Designing a minibinder against a DUF1272 domain-containing protein

A site built mostly from loops poses a mixed chemical problem. On this DUF1272 domain-containing protein, charged side chains and exposed backbone groups lie beside small nonpolar surfaces. A binder must cover the nonpolar parts while offering partners to any polar groups it shields from water.

Target sequence: MALTMRDRCERCETAVLPPDASARICSYECTFCPACSDAMRHVCPNCGGELLPRPRRARADGGS

Starting binder, 86 residues: SNFPSENMTIEEFREFVKKHPAFILMVADEVLSAGDAEELERYFERKAERAGGGMARMYRIFAAVLKKNPEALEIMKEVAEEILNS

A model of the two together, with the target as the first chain:
Amino acid sequence: MALTMRDRCERCETAVLPPDASARICSYECTFCPACSDAMRHVCPNCGGELLPRPRRARADGGS
Amino acid sequence: SNFPSENMTIEEFREFVKKHPAFILMVADEVLSAGDAEELERYFERKAERAGGGMARMYRIFAAVLKKNPEALEIMKEVAEEILNS
């Protein structure tokens, strides 16, 4: 089961977060842009857990 | 209670938001600028329509509490001010 890569910040709703963008997520995969995560002091407003950097995907298949 | 619900009493709501202020921090600007509980309730209902799963649930819970307990707005403003002034 792969990580859900939400493409839009759930707080501001304007930041576009493609799979290679910097984003922060909680363990339930609520997803926020870095600025909104900073404003929320890196605490998920839904679960109360930490918001950590989402692993970035490479844009081209090739991994490493 | 450990779980928020649409049927929280106003005292349970106060305890919840004080213990778990992250939702209020997320929406602090909107809380502080709201003119009344109905305005904020409608804002949360609109956000719930666009939000994903768990976030939509939280918006709906807060909207429901505001609908049943307009004084919840004052509680939310108090918490928002505490967070922003800390």

In the starting model, helix 2 of the binder lay against target R11, M40, R41, V43 and P45. Helix 3 formed salt bridges to target E13, helix 4 met a patch including target E10, F32 and N46, and helix 5 reached target R41.

Every structure and binding effect described here was predicted by computation, not measured. Each trial was compared with the parent, the best design up to that point. Residues belong to the binder unless labelled as the target's.

Trial 1. Y59A removed a helix 4 aromatic ring that had no stable target contact. Predicted binding was weaker, and the variant could not be placed reliably on the target. The tyrosine, which was kept, may support the binder's own fold.

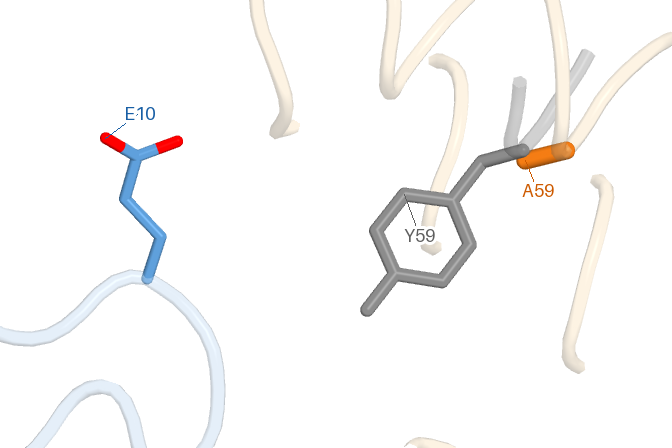
Y59A near target E10, with the old side chain gray, the new one orange and the target blue. These views use one predicted model apiece and draw its polar contacts as dashes; the text goes by what most predictions agree on, which may be fewer bonds.

Trial 2. A28D put a carboxylate on helix 2, where alanine had made no lasting contact with the target. The substitution was predicted to stabilize the complex and was carried forward. D28 formed a salt bridge with target R11, while L25 gained a backbone hydrogen bond to that arginine and A22 settled against target P45. Pairing the charges probably helped seat the helix.

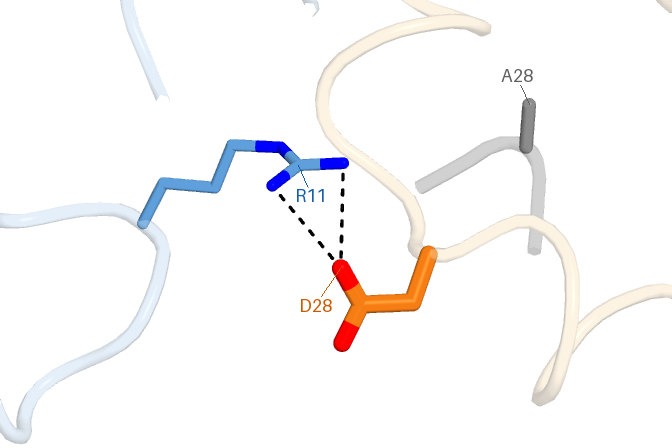
A28D and target R11, with the old binder laid onto the new pose.

Trial 3. K47Y replaced the helix 3 lysine that formed a salt bridge with target E13. By the model, the variant was far less likely to bind. No dependable pose emerged, and lysine stayed. A bulky, neutral ring was presumably a poor partner for the glutamate.

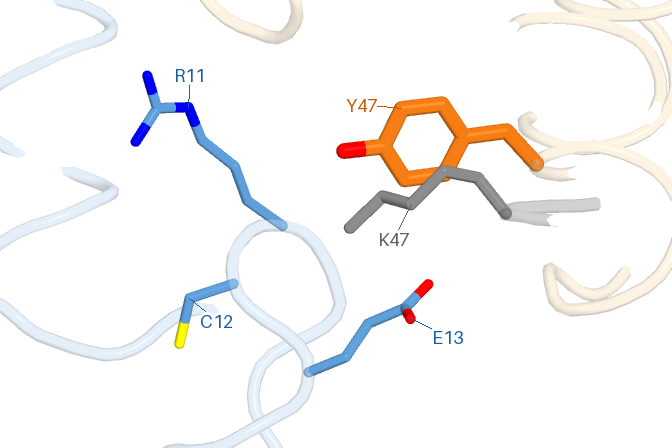
K47Y with target R11, C12 and E13.

Trial 4. M58N exchanged a helix 4 methionine, which only grazed target P45 and N46, for a short amide. Predicted binding was much stronger, and the variant became the parent. N58 hydrogen-bonded to target N46 and to the backbone of target P45, while M55 and R57 gained backbone hydrogen bonds with target N46. An amide both donates and accepts hydrogen bonds, which likely suited this loop better than a loosely fitting nonpolar chain.

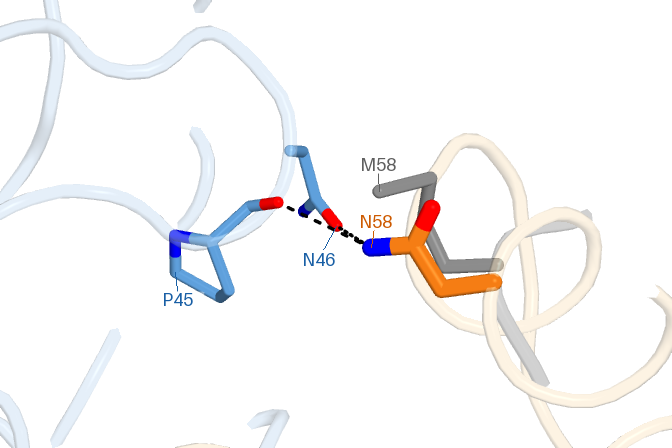
M58N with target P45 and N46.

Trial 5. N58S shortened the side chain that bonded to target P45 and N46. This was predicted to impair binding severely, so asparagine remained. Serine still bonded to target N46 but not to target P45, and the backbone bonds involving M55 and R57 disappeared. Polarity alone seemed insufficient without the reach of the amide.

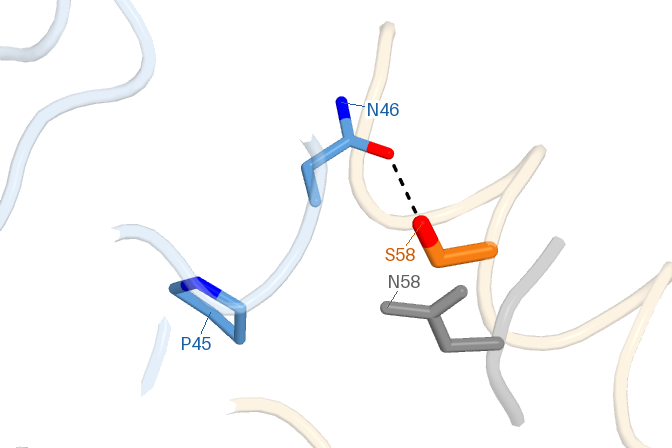
N58S with target P45 and N46.

Trial 6. S86G removed the side chain of the last residue, which lightly touched target R41. The variant was expected to be a much weaker binder and was dropped. Glycine made no persistent contact, and R57 and N58 lost their bonds to the target backbone. The small local change does not readily explain so large an effect.

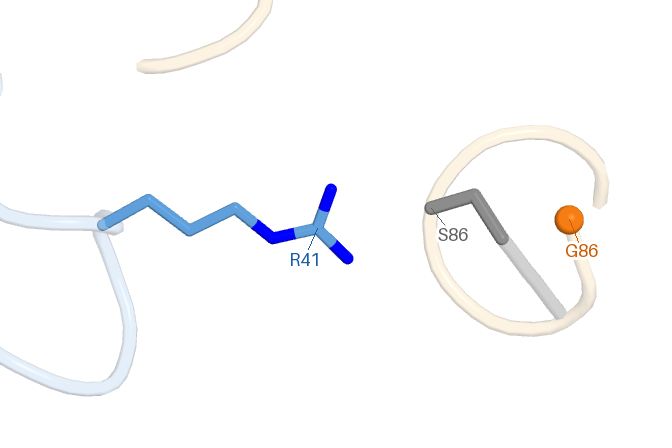
S86G with target R41.

Trial 7. M26I altered a helix 2 residue that rested on target P45 and shared a backbone hydrogen bond with target R11. The substitution was predicted to destabilize the complex greatly and was rejected. The model found no reliable arrangement. Isoleucine branches next to the backbone and may not fit where flexible methionine did.

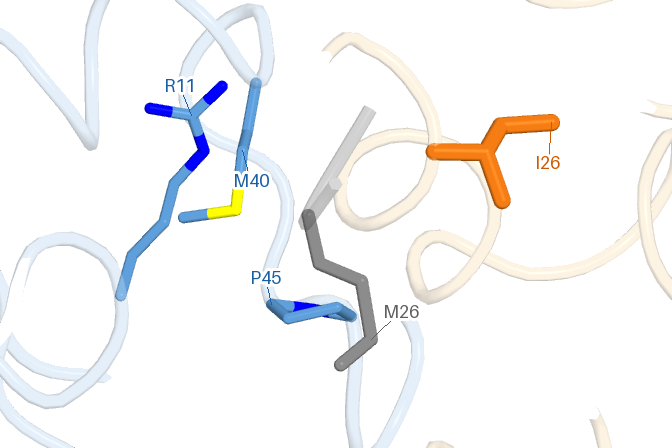
M26I with target R11, M40 and P45, the variant laid onto the earlier design's pose.

Trial 8. F3M/I10L/G52S changed two loop residues and I10 in helix 1. Only F3 had reached the target, brushing its N46. Together the substitutions were predicted to improve binding, and all three entered the parent. None of the new residues held a target contact, so the interface neither explains the gain nor assigns it to one substitution.

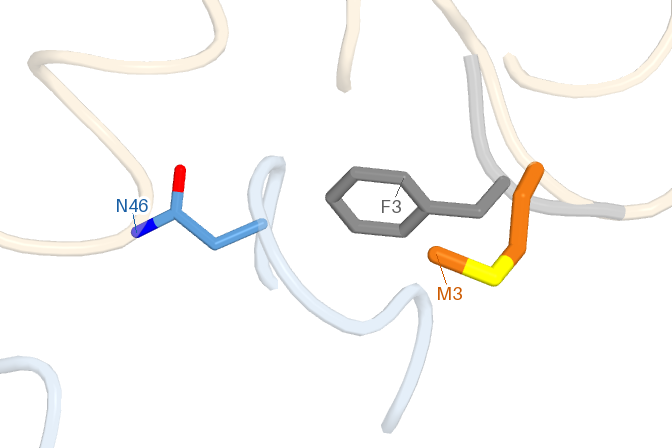
F3M with target N46.

Trial 9. D29S/S33G/P70G changed two positions in helix 2 and one in helix 5. D29 had formed a salt bridge with target R11, and the others had no regular contact. Predicted binding was far weaker, and the parent stood. The salt bridge vanished, as did the R57 bond to target N46. Lost charge pairing and the flexibility of glycine in helices could both have contributed.

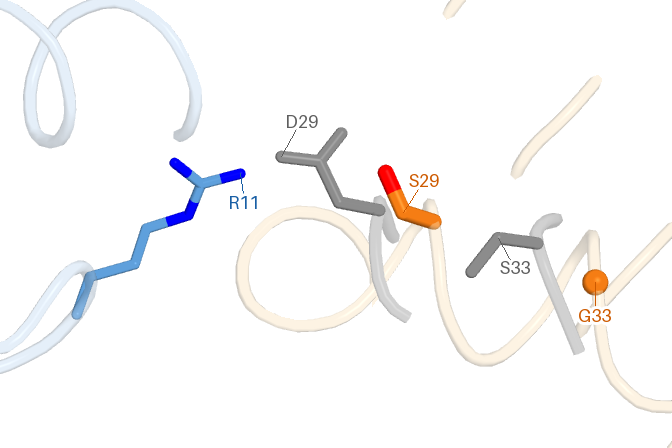
D29S and S33G with target R11.

Trial 10. D28A/K47R/M55L replaced the salt bridge partners of target R11 and E13, along with the helix 4 methionine lying against target E10, F32 and N46. The model rated this variant less likely to bind, and it was set aside. R47 kept its salt bridge and added bonds to the backbone of target E10 and R11. However, A28 lost target R11, L55 lost target F32, and the backbone bonds with target P45 and N46 broke. These losses apparently outweighed the gains.

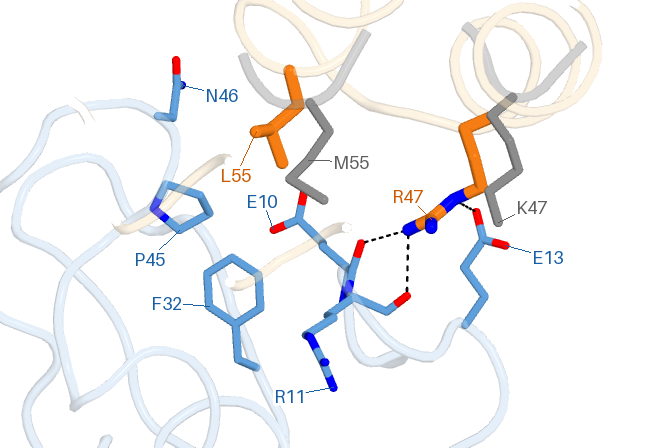
M55L and K47R with target E10, R11, E13, F32, P45 and N46.

Trial 11. V31I/G54P/A80L enlarged residues in helices 2, 4 and 5, of which only G54 had even a faint contact, with target N46. The set was predicted to impair binding greatly and was not kept. P54 remained marginal to the interface, but R57 and N58 lost their bonds to the target backbone. Proline may have distorted helix 4, although this trial did not isolate it.

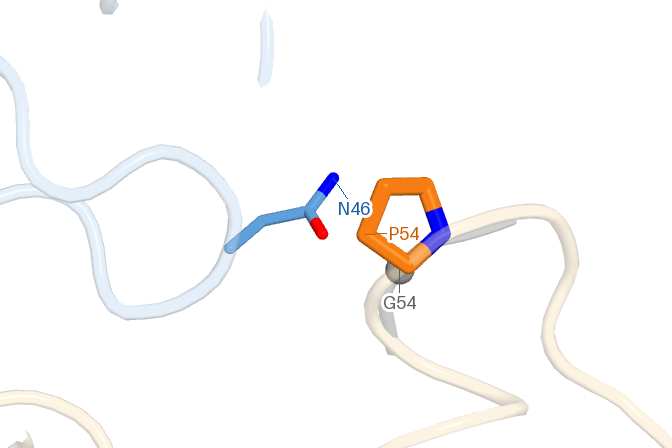
G54P and target N46, with the old binder laid onto the new pose.

Trial 12. K67R/P70G/I83V altered helices 4 and 5. Only I83 had engaged the target, through a backbone hydrogen bond with its R41. The result was expected to be a far weaker binder and was discarded. V83 scarcely reached target R41, L25 stopped packing against that residue, and R57 lost its bond to target N46. Any of the substitutions might have shifted the helices.

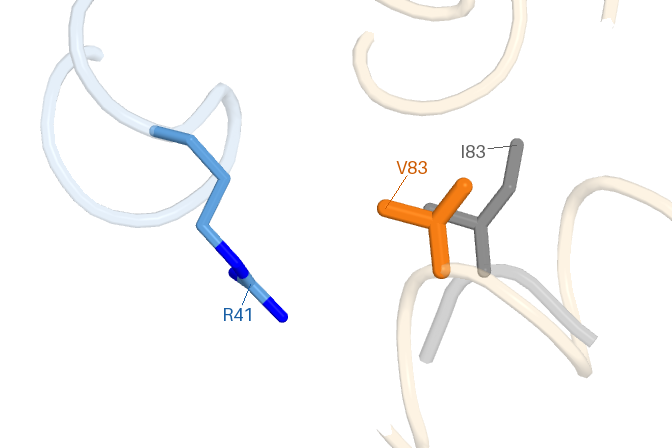
I83V with target R41.

Trial 13. T9S/G54P/N69K combined two loop substitutions at positions lacking stable contacts with replacement of the glycine beside target N46. Predicted binding was much weaker, leaving the parent in place. P54 packed against target N46, but R57 lost its bond there and M55 left target E10 and F32. The new packing apparently could not compensate.

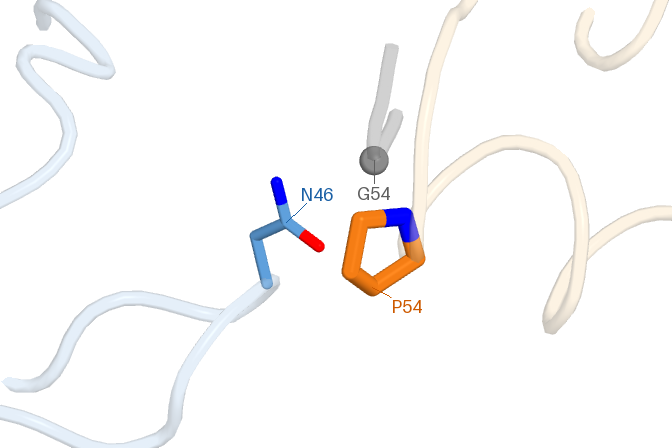
G54P with target N46.

Trial 14. A22G/N58M/S86I changed three contact residues. In this parent, A22 lay against target V43 and P45, N58 bonded to target P45 and N46, and S86 hydrogen-bonded to target R41. The combination was predicted to destabilize the complex severely and was rejected. G22 only skimmed the surface, M58 offered packing in place of hydrogen bonds, and I86 held no contact. Each loss plausibly contributed, and the one at position 58 agreed with trial 4.

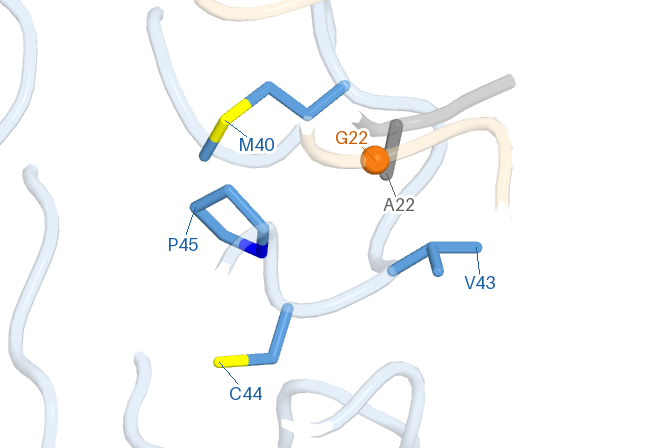
A22G with target M40, V43, C44 and P45.

Trial 15. G54P alone replaced the helix 4 glycine that grazed target N46. Binding was much less likely, by the model, and glycine stayed. Proline touched that residue just as lightly, but M55 and R57 lost their backbone bonds with it. The rigid ring probably disfavored the local geometry those bonds needed, which could also account for trials 11 and 13.

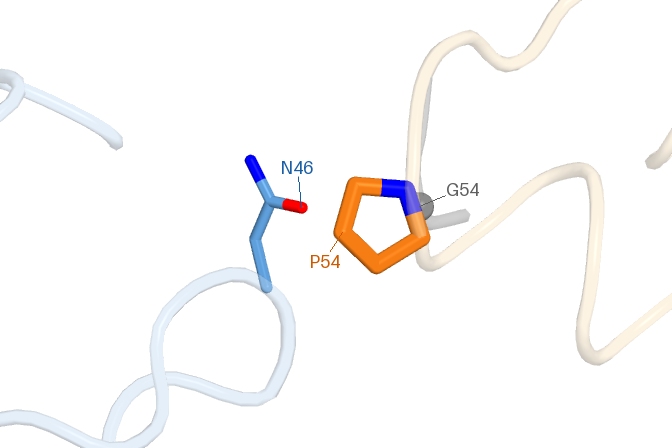
G54P and target N46, with the old binder superposed on the new pose.

Trial 16. I83V alone trimmed one carbon from the helix 5 residue bonded to target R41. Predicted binding was essentially unchanged, and the parent was retained. Valine preserved the backbone hydrogen bond, which should depend little on side-chain length. The loss in trial 12 therefore probably involved K67R, P70G or the combination.

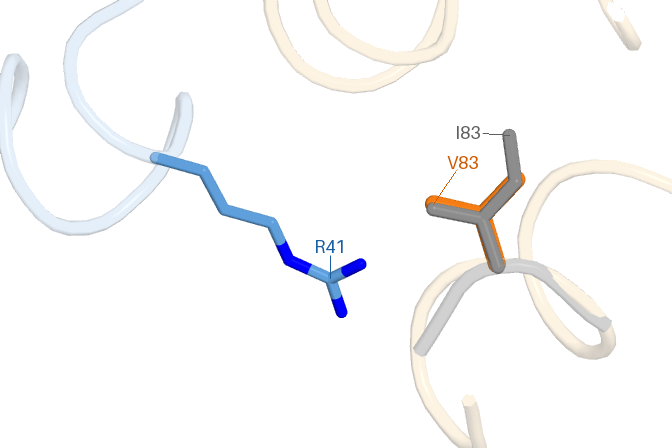
I83V with target R41.

Trial 17. F23M/L25V/M26Q reworked helix 2. F23 had brushed target P45 and M26 had rested on it, while L25 had contacted target R11, M40 and R41. These substitutions were predicted to impair binding sharply and were not adopted. With no trustworthy pose, the cause was uncertain, but a smaller, more polar face probably matched the nonpolar patch poorly.

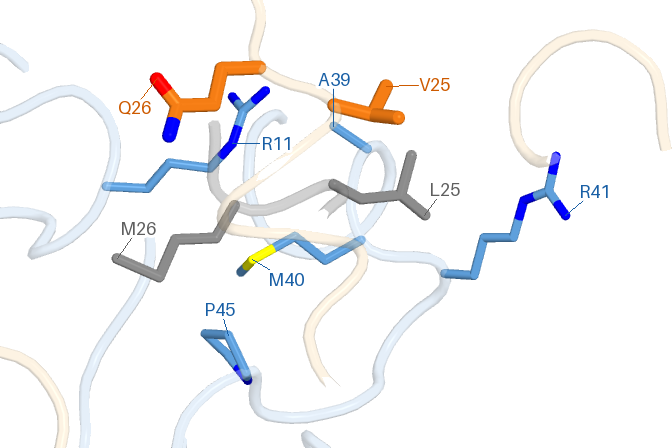
L25V and M26Q with target R11, A39, M40, R41 and P45, the variant laid onto the earlier design's pose.

The best design came from trial 8 and carried F3M/I10L/A28D/G52S/M58N. Its predicted binding was much stronger than that of the starting binder, and its interface was modelled with confidence.

Final binder: SNMPSENMTLEEFREFVKKHPAFILMVDDEVLSAGDAEELERYFERKAERASGGMARNYRIFAAVLKKNPEALEIMKEVAEEILNS

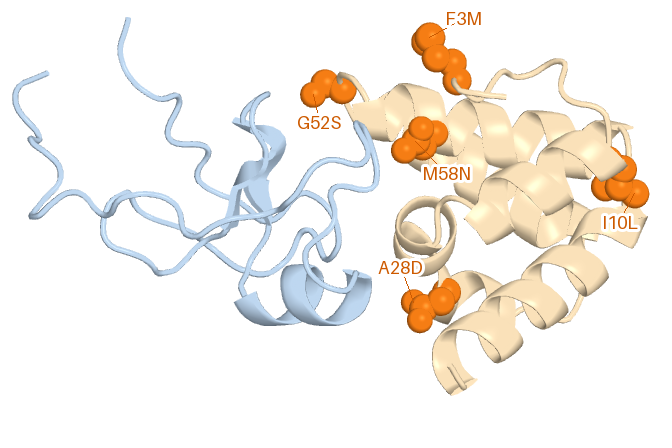
The final complex, with the target pale blue, the binder pale orange and side chains that differ from the start as orange spheres.

For this target, the predictions favored a nonpolar center with well-placed polar partners around it. On helix 2, A22, L25 and M26 covered target M40, V43 and P45, while aspartates at 28 and 29 paired with target R11. A positive side chain at 47 met target E13. On helix 4, M55 lay against target E10 and F32, and asparagine at 58 suited target P45 and N46 far better than methionine or serine. Near the C terminus, S86 and either isoleucine or valine at 83 engaged target R41.

The predictions disfavored isoleucine at 26, tyrosine at 47 and proline at 54. They also argued against Y59A and S86G, so a residue with little target contact was not necessarily free to change. The bond from R57 to the backbone of target N46 was repeatedly lost in variants with weaker predicted binding, which suggests preserving the geometry of helix 4 along with its side chains.